A nanobody against a DUF86 domain-containing protein

An aspartate on one helix of our target sat in unusual company: the starting nanobody met it with both a positive charge and aromatic rings. That target was a DUF86 domain-containing protein from Pseudomonadota. All structures and binding effects here were inferred by computation, not observed in experiments.

Target sequence: MNRSDLERLRDAREYVKYAIQDAGGLSAKALAQARQPQHATLFDLVVIGETLNKVSAELKAAAPSLPWKAVTNLRNIIVHSYWLIDLEIVAAVIEKDLDPLLAELTKLIEFVERTGK

Starting nanobody: DVQLVESGGGLVHPGGSLRLSCAASGRTFSLRDMGWFRQAPGKDREFVAAIRGFFPTTYYADSVQGRFTISRDNDKNSVYLQMNSLKPEDTAVYYCAAAKGPRNLRKPEEYAYWGRGTQVTVSS

The two are predicted to dock like this:
């Protein structure tokens, strides 16, 4: 049994909730200009990407609807290009994609809980 | 700092099919929303289709809905436009475009990077 995959999924889901909360309902344009909520949300996105990157290849293959590569690439952009971050892309992900990501992670966690124990 | 190269254009009879490809460079491809636009002689550039990067939701102009399909392959940094049931009014230069941070993917001003275009001609 791979408890670390399930724990990683739960951690990532929690940080998706934090990222949504930290963005504070701001539009992508407004978030690009609000430094404190922007930085808090960027940190949350780094944690999400790092945590999901470490999920096993087997589990990733079983859940192809999740944007595994996109989440990891977003983390890499934030970490390696901090002073050149394309804030419009990041803000668009926050505004449009975090709610679907939360829903997909919840479905996968339920699947793993039913089958991986 | 995205470079885009379209291919797959050509001459086809009405009712025929073509598949356009757009090869993209750059590290942000999997995050970028992508679009296809077209321009016929003497007309403004018009929206054809778009696909979001993170979760790939698709959007279509009314004139192509049900006939055209946009898709992407993030492993190949590529976007595709499958065009079925082609009509003479589909004749145009087709452009691939990459968004800068779009709110309205139907508007060309939301796109920062453009390819050089590929000609599609639908003729009897």
């Amino acid at each position: 049994m791979n408890r670390s995959d399930l724990e990683r999924l739960r951690d990532a889901r929690e940080y998706v909730k934090y990222a949504i909360q930290d963005a504070g309902g701001l539009s992508a344009k407004a978030l690009a200009q609000a430094r404190q909520p922007q930085h808090a949300t960027l940190f949350d996105l780094v944690v999400i990407g790092e945590t999901l990157n470490k999920v096993s290849a087997e589990l990733k293959a079983a859940a192809p609807s999740l944007p595994w590569k996109a989440v990891t690439n977003l983390r890499n952009i934030i970490v390696h290009s901090y002073w050149l971050i394309d804030l419009e892309i990041v803000a668009a992900v926050i505004e449009k994609d975090l709610d679907p990501l939360l829903a997909e992670l919840t479905k996968l966690i339920e699947f793993v809980e039913r089958t991986g124990k | 700092d995205v470079q885009l190269v379209e291919s797959g254009g050509g001459l086809v009879h009405p009712g025929g099919s073509l598949r356009l490809s757009c090869a993209a460079s750059g590290r942000t491809f999997s995050l970028r929303d992508m679009g296809w636009f077209r321009q016929a002689p003497g007309k403004d550039r018009e929206f054809v289709a778009a696909i979001r990067g993170f979760f790939p939701t698709t959007y279509y102009a009314d004139s192509v809905q049900g006939r055209f399909t946009i898709s992407r392959d993030n492993d190949k940094n590529s976007v595709y436009l499958q065009m079925n049931s082609l009509k003479p009014e589909d004749t145009a230069v087709y452009y691939c475009a990459a968004a800068k941070g779009p709110r309205n993917l139907r508007k060309p001003e939301e796109y920062a990077y453009w390819g050089r275009g590929t000609q599609v001609t639908v003729s009897s």

Residues are numbered sequentially along each chain, without an antibody numbering scheme. The aspartate was the target's D97, met by the binder's R52, F54 and F55 in CDR2, while CDR1 lay against the target's A70, N73, L74, I77, D86 and I89. Every substitution was made in the binder, on the running best, which at first was the starting design.

Variant 1. L31R/F54W changed a CDR1 leucine that touched the target's A70, L74 and I89, and a CDR2 phenylalanine that covered its P67, A70, V71, V93 and D97. This variant was predicted to perform far worse than the running best. No reliable binding pose emerged. A charge among nonpolar side chains or an oversized ring could each have been responsible.

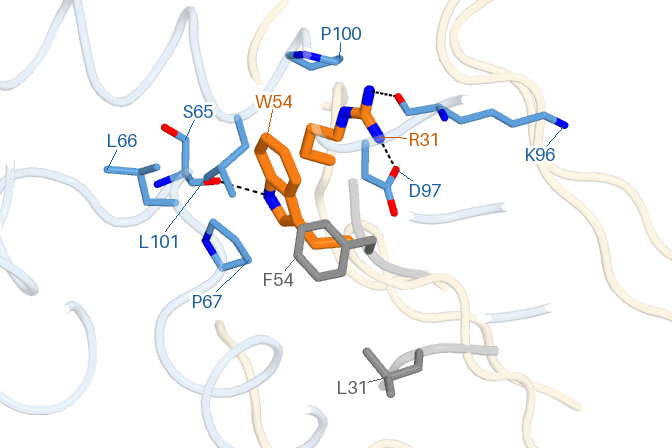
L31R/F54W near target P67, K96, D97 and L101, with old side chains in gray, new ones in orange and target residues in blue. Here and below, any dashes link polar atoms that lie close in one sampled model; the text follows the consensus of the predictions, so the two can differ.

Variant 2. F54G/F55G removed that same ring and its neighbor, which rested against the target's P67, D97, P100, L101 and E104. The predicted effect was much weaker binding. The binder found no convincing placement, presumably because glycines left this broad, largely nonpolar surface uncovered.

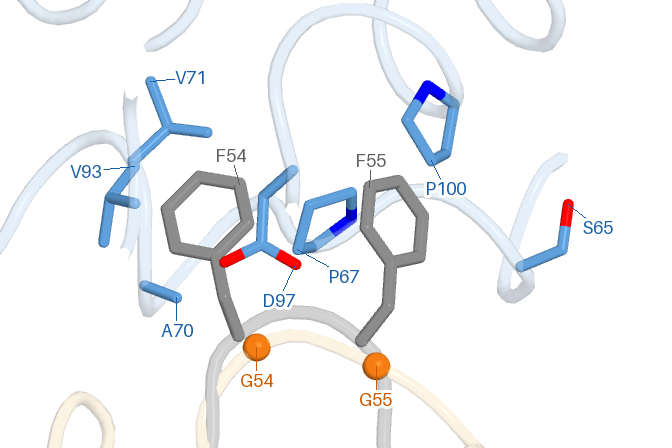
F54G/F55G laid onto the earlier design's pose, with target P67, V71, V93, D97 and P100.

Variant 3. R32L/F54N replaced a CDR1 arginine, which formed a salt bridge with the target's D86 and touched I89, along with the ring over P67 and V93. The pair left the predicted hold on the target far looser. Without a dependable pose, I can only suggest the lost charge pair, a small polar amide on a greasy patch, or both.

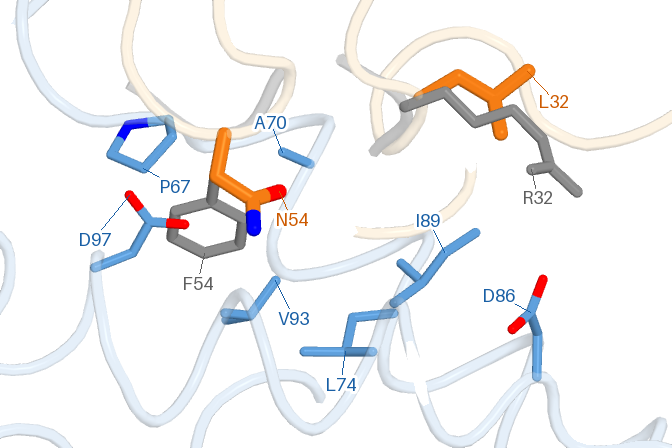
R32L/F54N laid onto the earlier design's pose, with target P67, D86, I89 and V93.

Variant 4. L31I/R103G altered the leucine against the target's A70, L74 and I89, and a CDR3 arginine that only grazed its K96. According to the prediction, this variant bound better, and it became the running best. Isoleucine kept the leucine's partners, while the backbone of G103 hydrogen-bonded to K96. Removing a positive charge near that lysine may have helped, as may isoleucine's shape; the two were not separated.

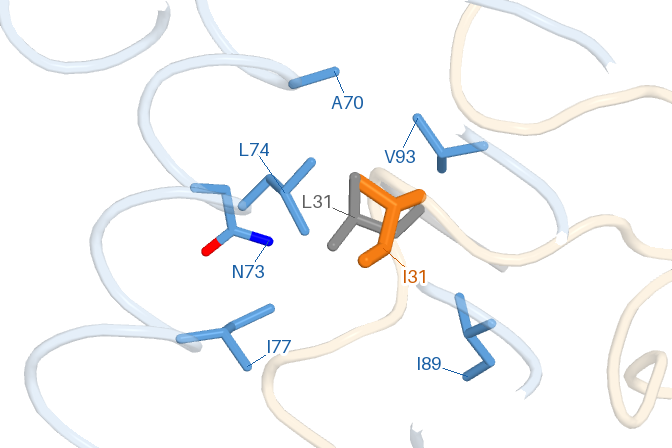
L31I among target A70, L74, I77 and I89.

Variant 5. R32F/G103R exchanged the arginine paired with the target's D86, and the glycine whose backbone bonded to its K96. For predicted binding, this was harmful. F32 still touched I89 but could not form the salt bridge, and the restored R103 again barely reached K96. The binder's K100 took over the pairing with D86, while its P102 lost contact with the target's A28 and A92. That rearrangement apparently did not make up for the losses.

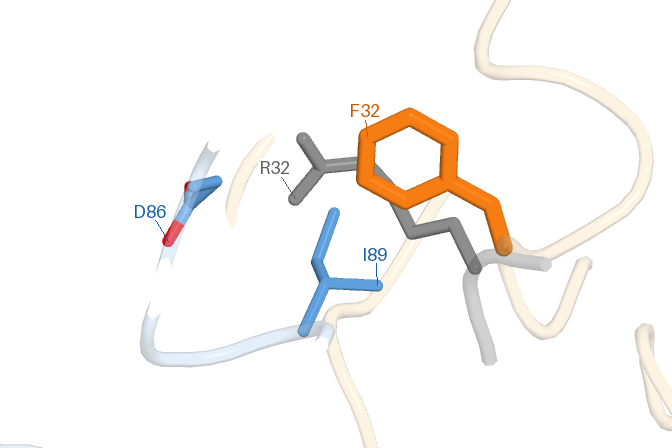
R32F beside target D86 and I89.

Variant 6. T28G/I31R changed two CDR1 residues: a threonine against the target's I77 and I89, and the isoleucine against A70, L74 and I89. The variant was computed to perform far worse than the running best. No trustworthy pose was found. As in variant 1, arginine at 31 plausibly clashed with its nonpolar surroundings, though losing the threonine may also have mattered.

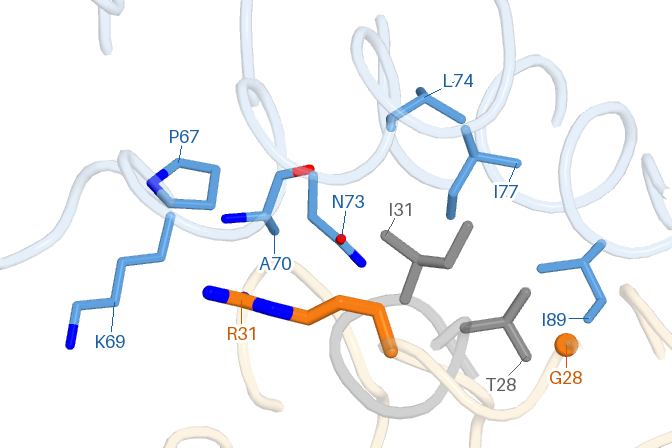
T28G/I31R laid onto the earlier design's pose, with target A70, L74, I77 and I89.

Variant 7. F54Y/P102L added a hydroxyl to the ring over the target's P67, V71 and V93, and replaced a CDR3 proline touching its A28, E88 and A92. The expected effect was much weaker binding. The complex could not be modelled with confidence. Perhaps the hydroxyl had no room or partner, or perhaps leucine crowded the CDR3 contact.

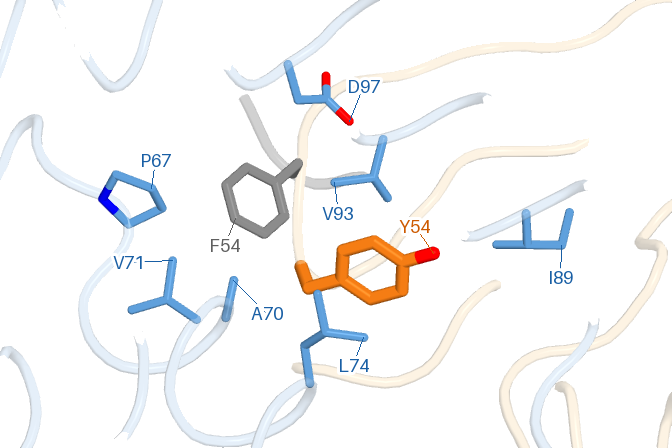
F54Y with target P67, V71, V93 and D97.

Variant 8. R52Y/F54W replaced the CDR2 arginine that formed a salt bridge with the target's D97 and lay against its like-charged K96, and enlarged the ring over P67 and V93. This left the modelled hold far looser, with no credible pose. Tyrosine could not supply the charge pair, and tryptophan may have been too large. F54 was suspect by now, but had always changed together with another residue.

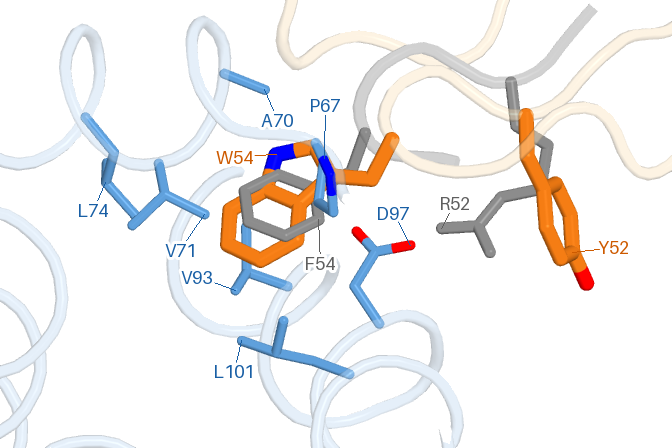
R52Y/F54W near target P67, V71, V93 and D97.

Variant 9. I31Y/F55K changed the isoleucine against the target's A70, L74 and I89, and the ring against its P67, P100, L101 and E104. According to the prediction, the variant bound far worse than the running best. Its placement was unresolved. Tyrosine was probably too bulky at 31, and lysine, despite the nearby acids, may have been a poor stand-in for a flat ring.

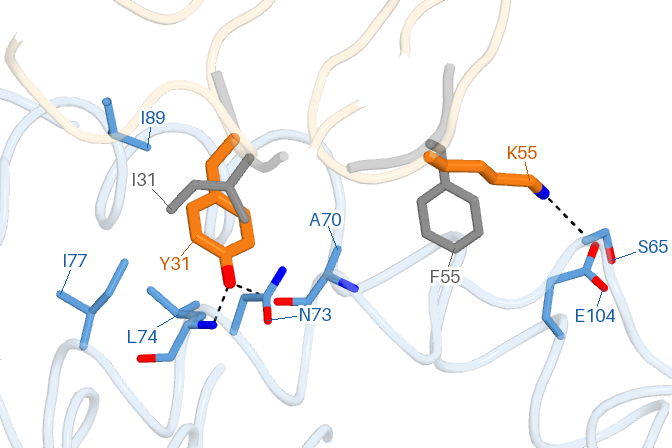
I31Y/F55K near target L74, I77, I89 and E104.

Variant 10. I31M changed only the isoleucine that touched the target's A70, L74 and I89. For predicted binding, this was very harmful, and no reliable pose remained. Methionine is nonpolar too, so hydrophobicity alone did not seem enough. The site appeared to prefer the compact, branched shape of leucine or isoleucine over a longer, flexible chain.

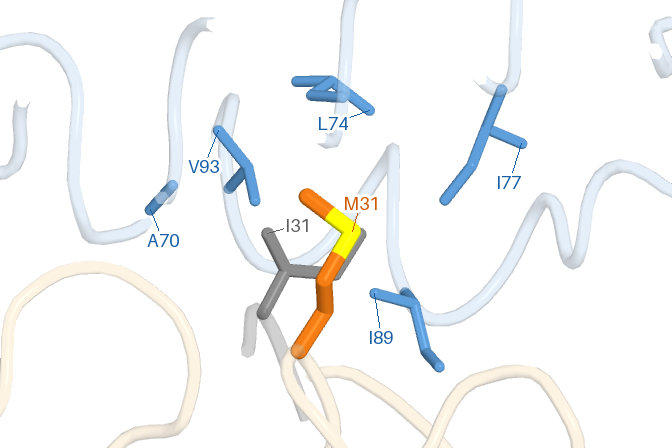
I31M among target A70, L74, I77 and I89.

Variant 11. F55Y added a hydroxyl to the ring lying against the target's P67, D97, P100, L101 and E104. The variant was predicted to perform on par with the running best, and was not carried forward. Tyrosine preserved the ring's packing and hydrogen-bonded to E104. That bond may have merely repaid the cost of taking both groups away from water.

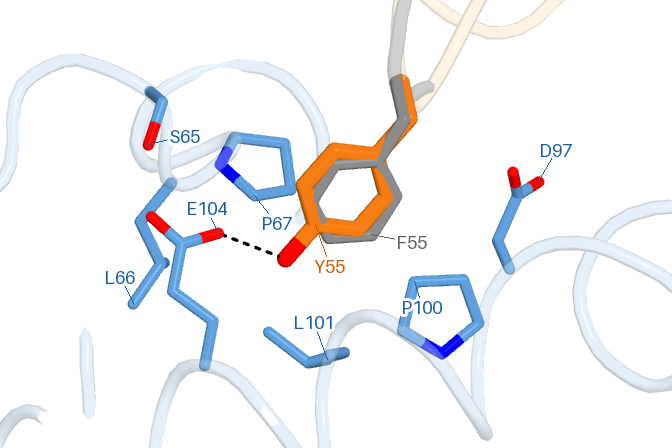
F55Y with target P67, P100, L101 and E104.

Variant 12. G53F put a ring on a CDR2 glycine that had no steady contact with the target. The predicted effect was stronger binding, and this became the running best. F53 settled against the target's A70 and V93, F54 reached its L101, and I31 reached its N73. The binder's S30 traded its hydrogen bond to N73 for simple contact. I infer that the ring filled unused nonpolar space beside F54.

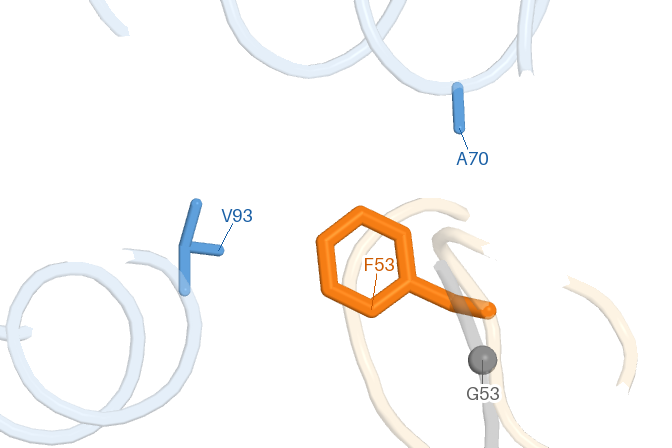
G53F against target A70 and V93.

Variant 13. S30L/P102S replaced the CDR1 serine against the target's N73 and the CDR3 proline against its E88 and A92. The pair left the predicted hold tighter, and it became the running best. L30 stayed on N73, while S102 only brushed A28, E88 and A92. The binder's F53 gained the target's I89, and its G101 lost a backbone hydrogen bond to K96. Leucine's larger surface or a more flexible CDR3 might have helped, but the contacts did not settle it.

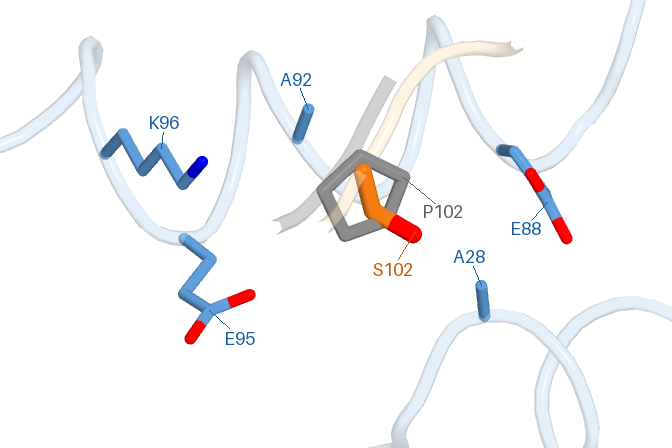
P102S near target A28, E88 and A92.

Variant 14. R27T/S102A changed a CDR1 arginine that hydrogen-bonded to the target's S81 and touched L84, and the serine in light contact with A28, E88 and A92. According to the prediction, this variant bound about as well as the running best, which stayed in place. T27 kept L84 but lost S81, while A102 formed a backbone-to-backbone hydrogen bond with E88. The changes may have offset each other, or both may have mattered little.

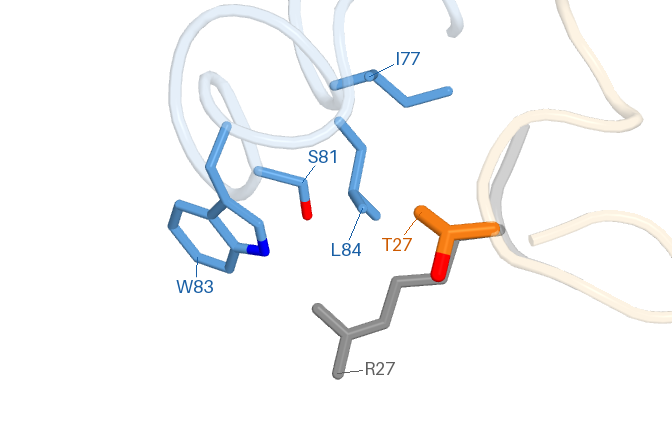
R27T near target S81 and L84.

Variant 15. I31T/G101N replaced the isoleucine, now touching the target's N73, L74, I77 and I89, and a CDR3 glycine that skimmed its E88, I89 and A92. For predicted binding, this was very harmful. T31 retained only I77, and the binder lost the contacts of R52 and G103 with K96 and of F53 with I89. New links formed, including a hydrogen bond from N101 to the target's E88 and a salt bridge from framework D75 to its K69. Threonine was probably too small and polar, though asparagine may also have displaced CDR3.

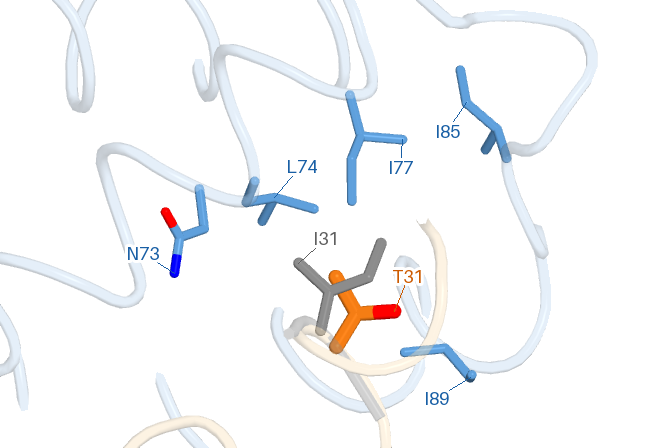
I31T with target N73, L74, I77 and I89.

The best design overall was variant 13, which carried S30L/L31I/G53F/P102S/R103G. It was predicted to bind far better than the start, with a confidently modelled interface.

Final nanobody: DVQLVESGGGLVHPGGSLRLSCAASGRTFLIRDMGWFRQAPGKDREFVAAIRFFFPTTYYADSVQGRFTISRDNDKNSVYLQMNSLKPEDTAVYYCAAAKGSGNLRKPEEYAYWGRGTQVTVSS

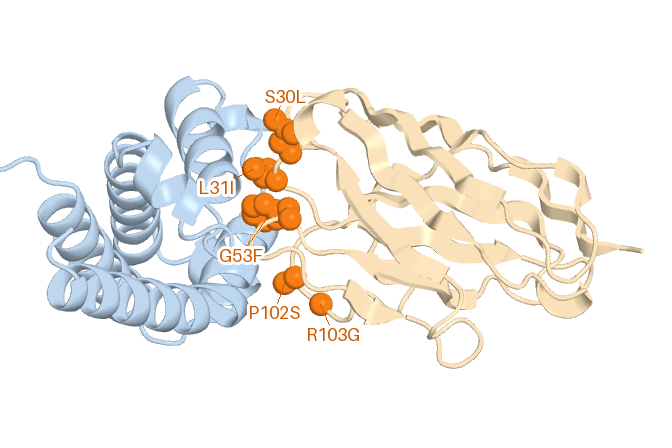
The final complex, with the target in pale blue, the binder in pale orange and side chains that differ from the start as orange spheres.

So what did this target want? The predictions favored nonpolar coverage of its helices. At binder position 31, that meant a compact, branched side chain, isoleucine or leucine, facing the target's L74 and I89. In CDR2, they favored phenylalanine at 53 over A70, I89 and V93, phenylalanine at 54 over P67, V71 and V93, and either phenylalanine or tyrosine at 55 against P100 and L101.

Around that core, the favored design kept R52 paired with the target's D97 and R32 against its I89, although the D86 salt bridge was absent from the final model. It also had leucine at 30, serine at 102, and glycine at 103 with its backbone bonded to the target's K96. These preferences came from paired substitutions, so they were less certain.

The predictions argued against methionine at 31 and, less directly, against charged, polar or bulky residues there, any replacement tried for F54, and loss of the ring at 55. New hydrogen bonds did not by themselves promise a gain; the clearest predicted benefit came from filling empty nonpolar space while preserving the packing around it.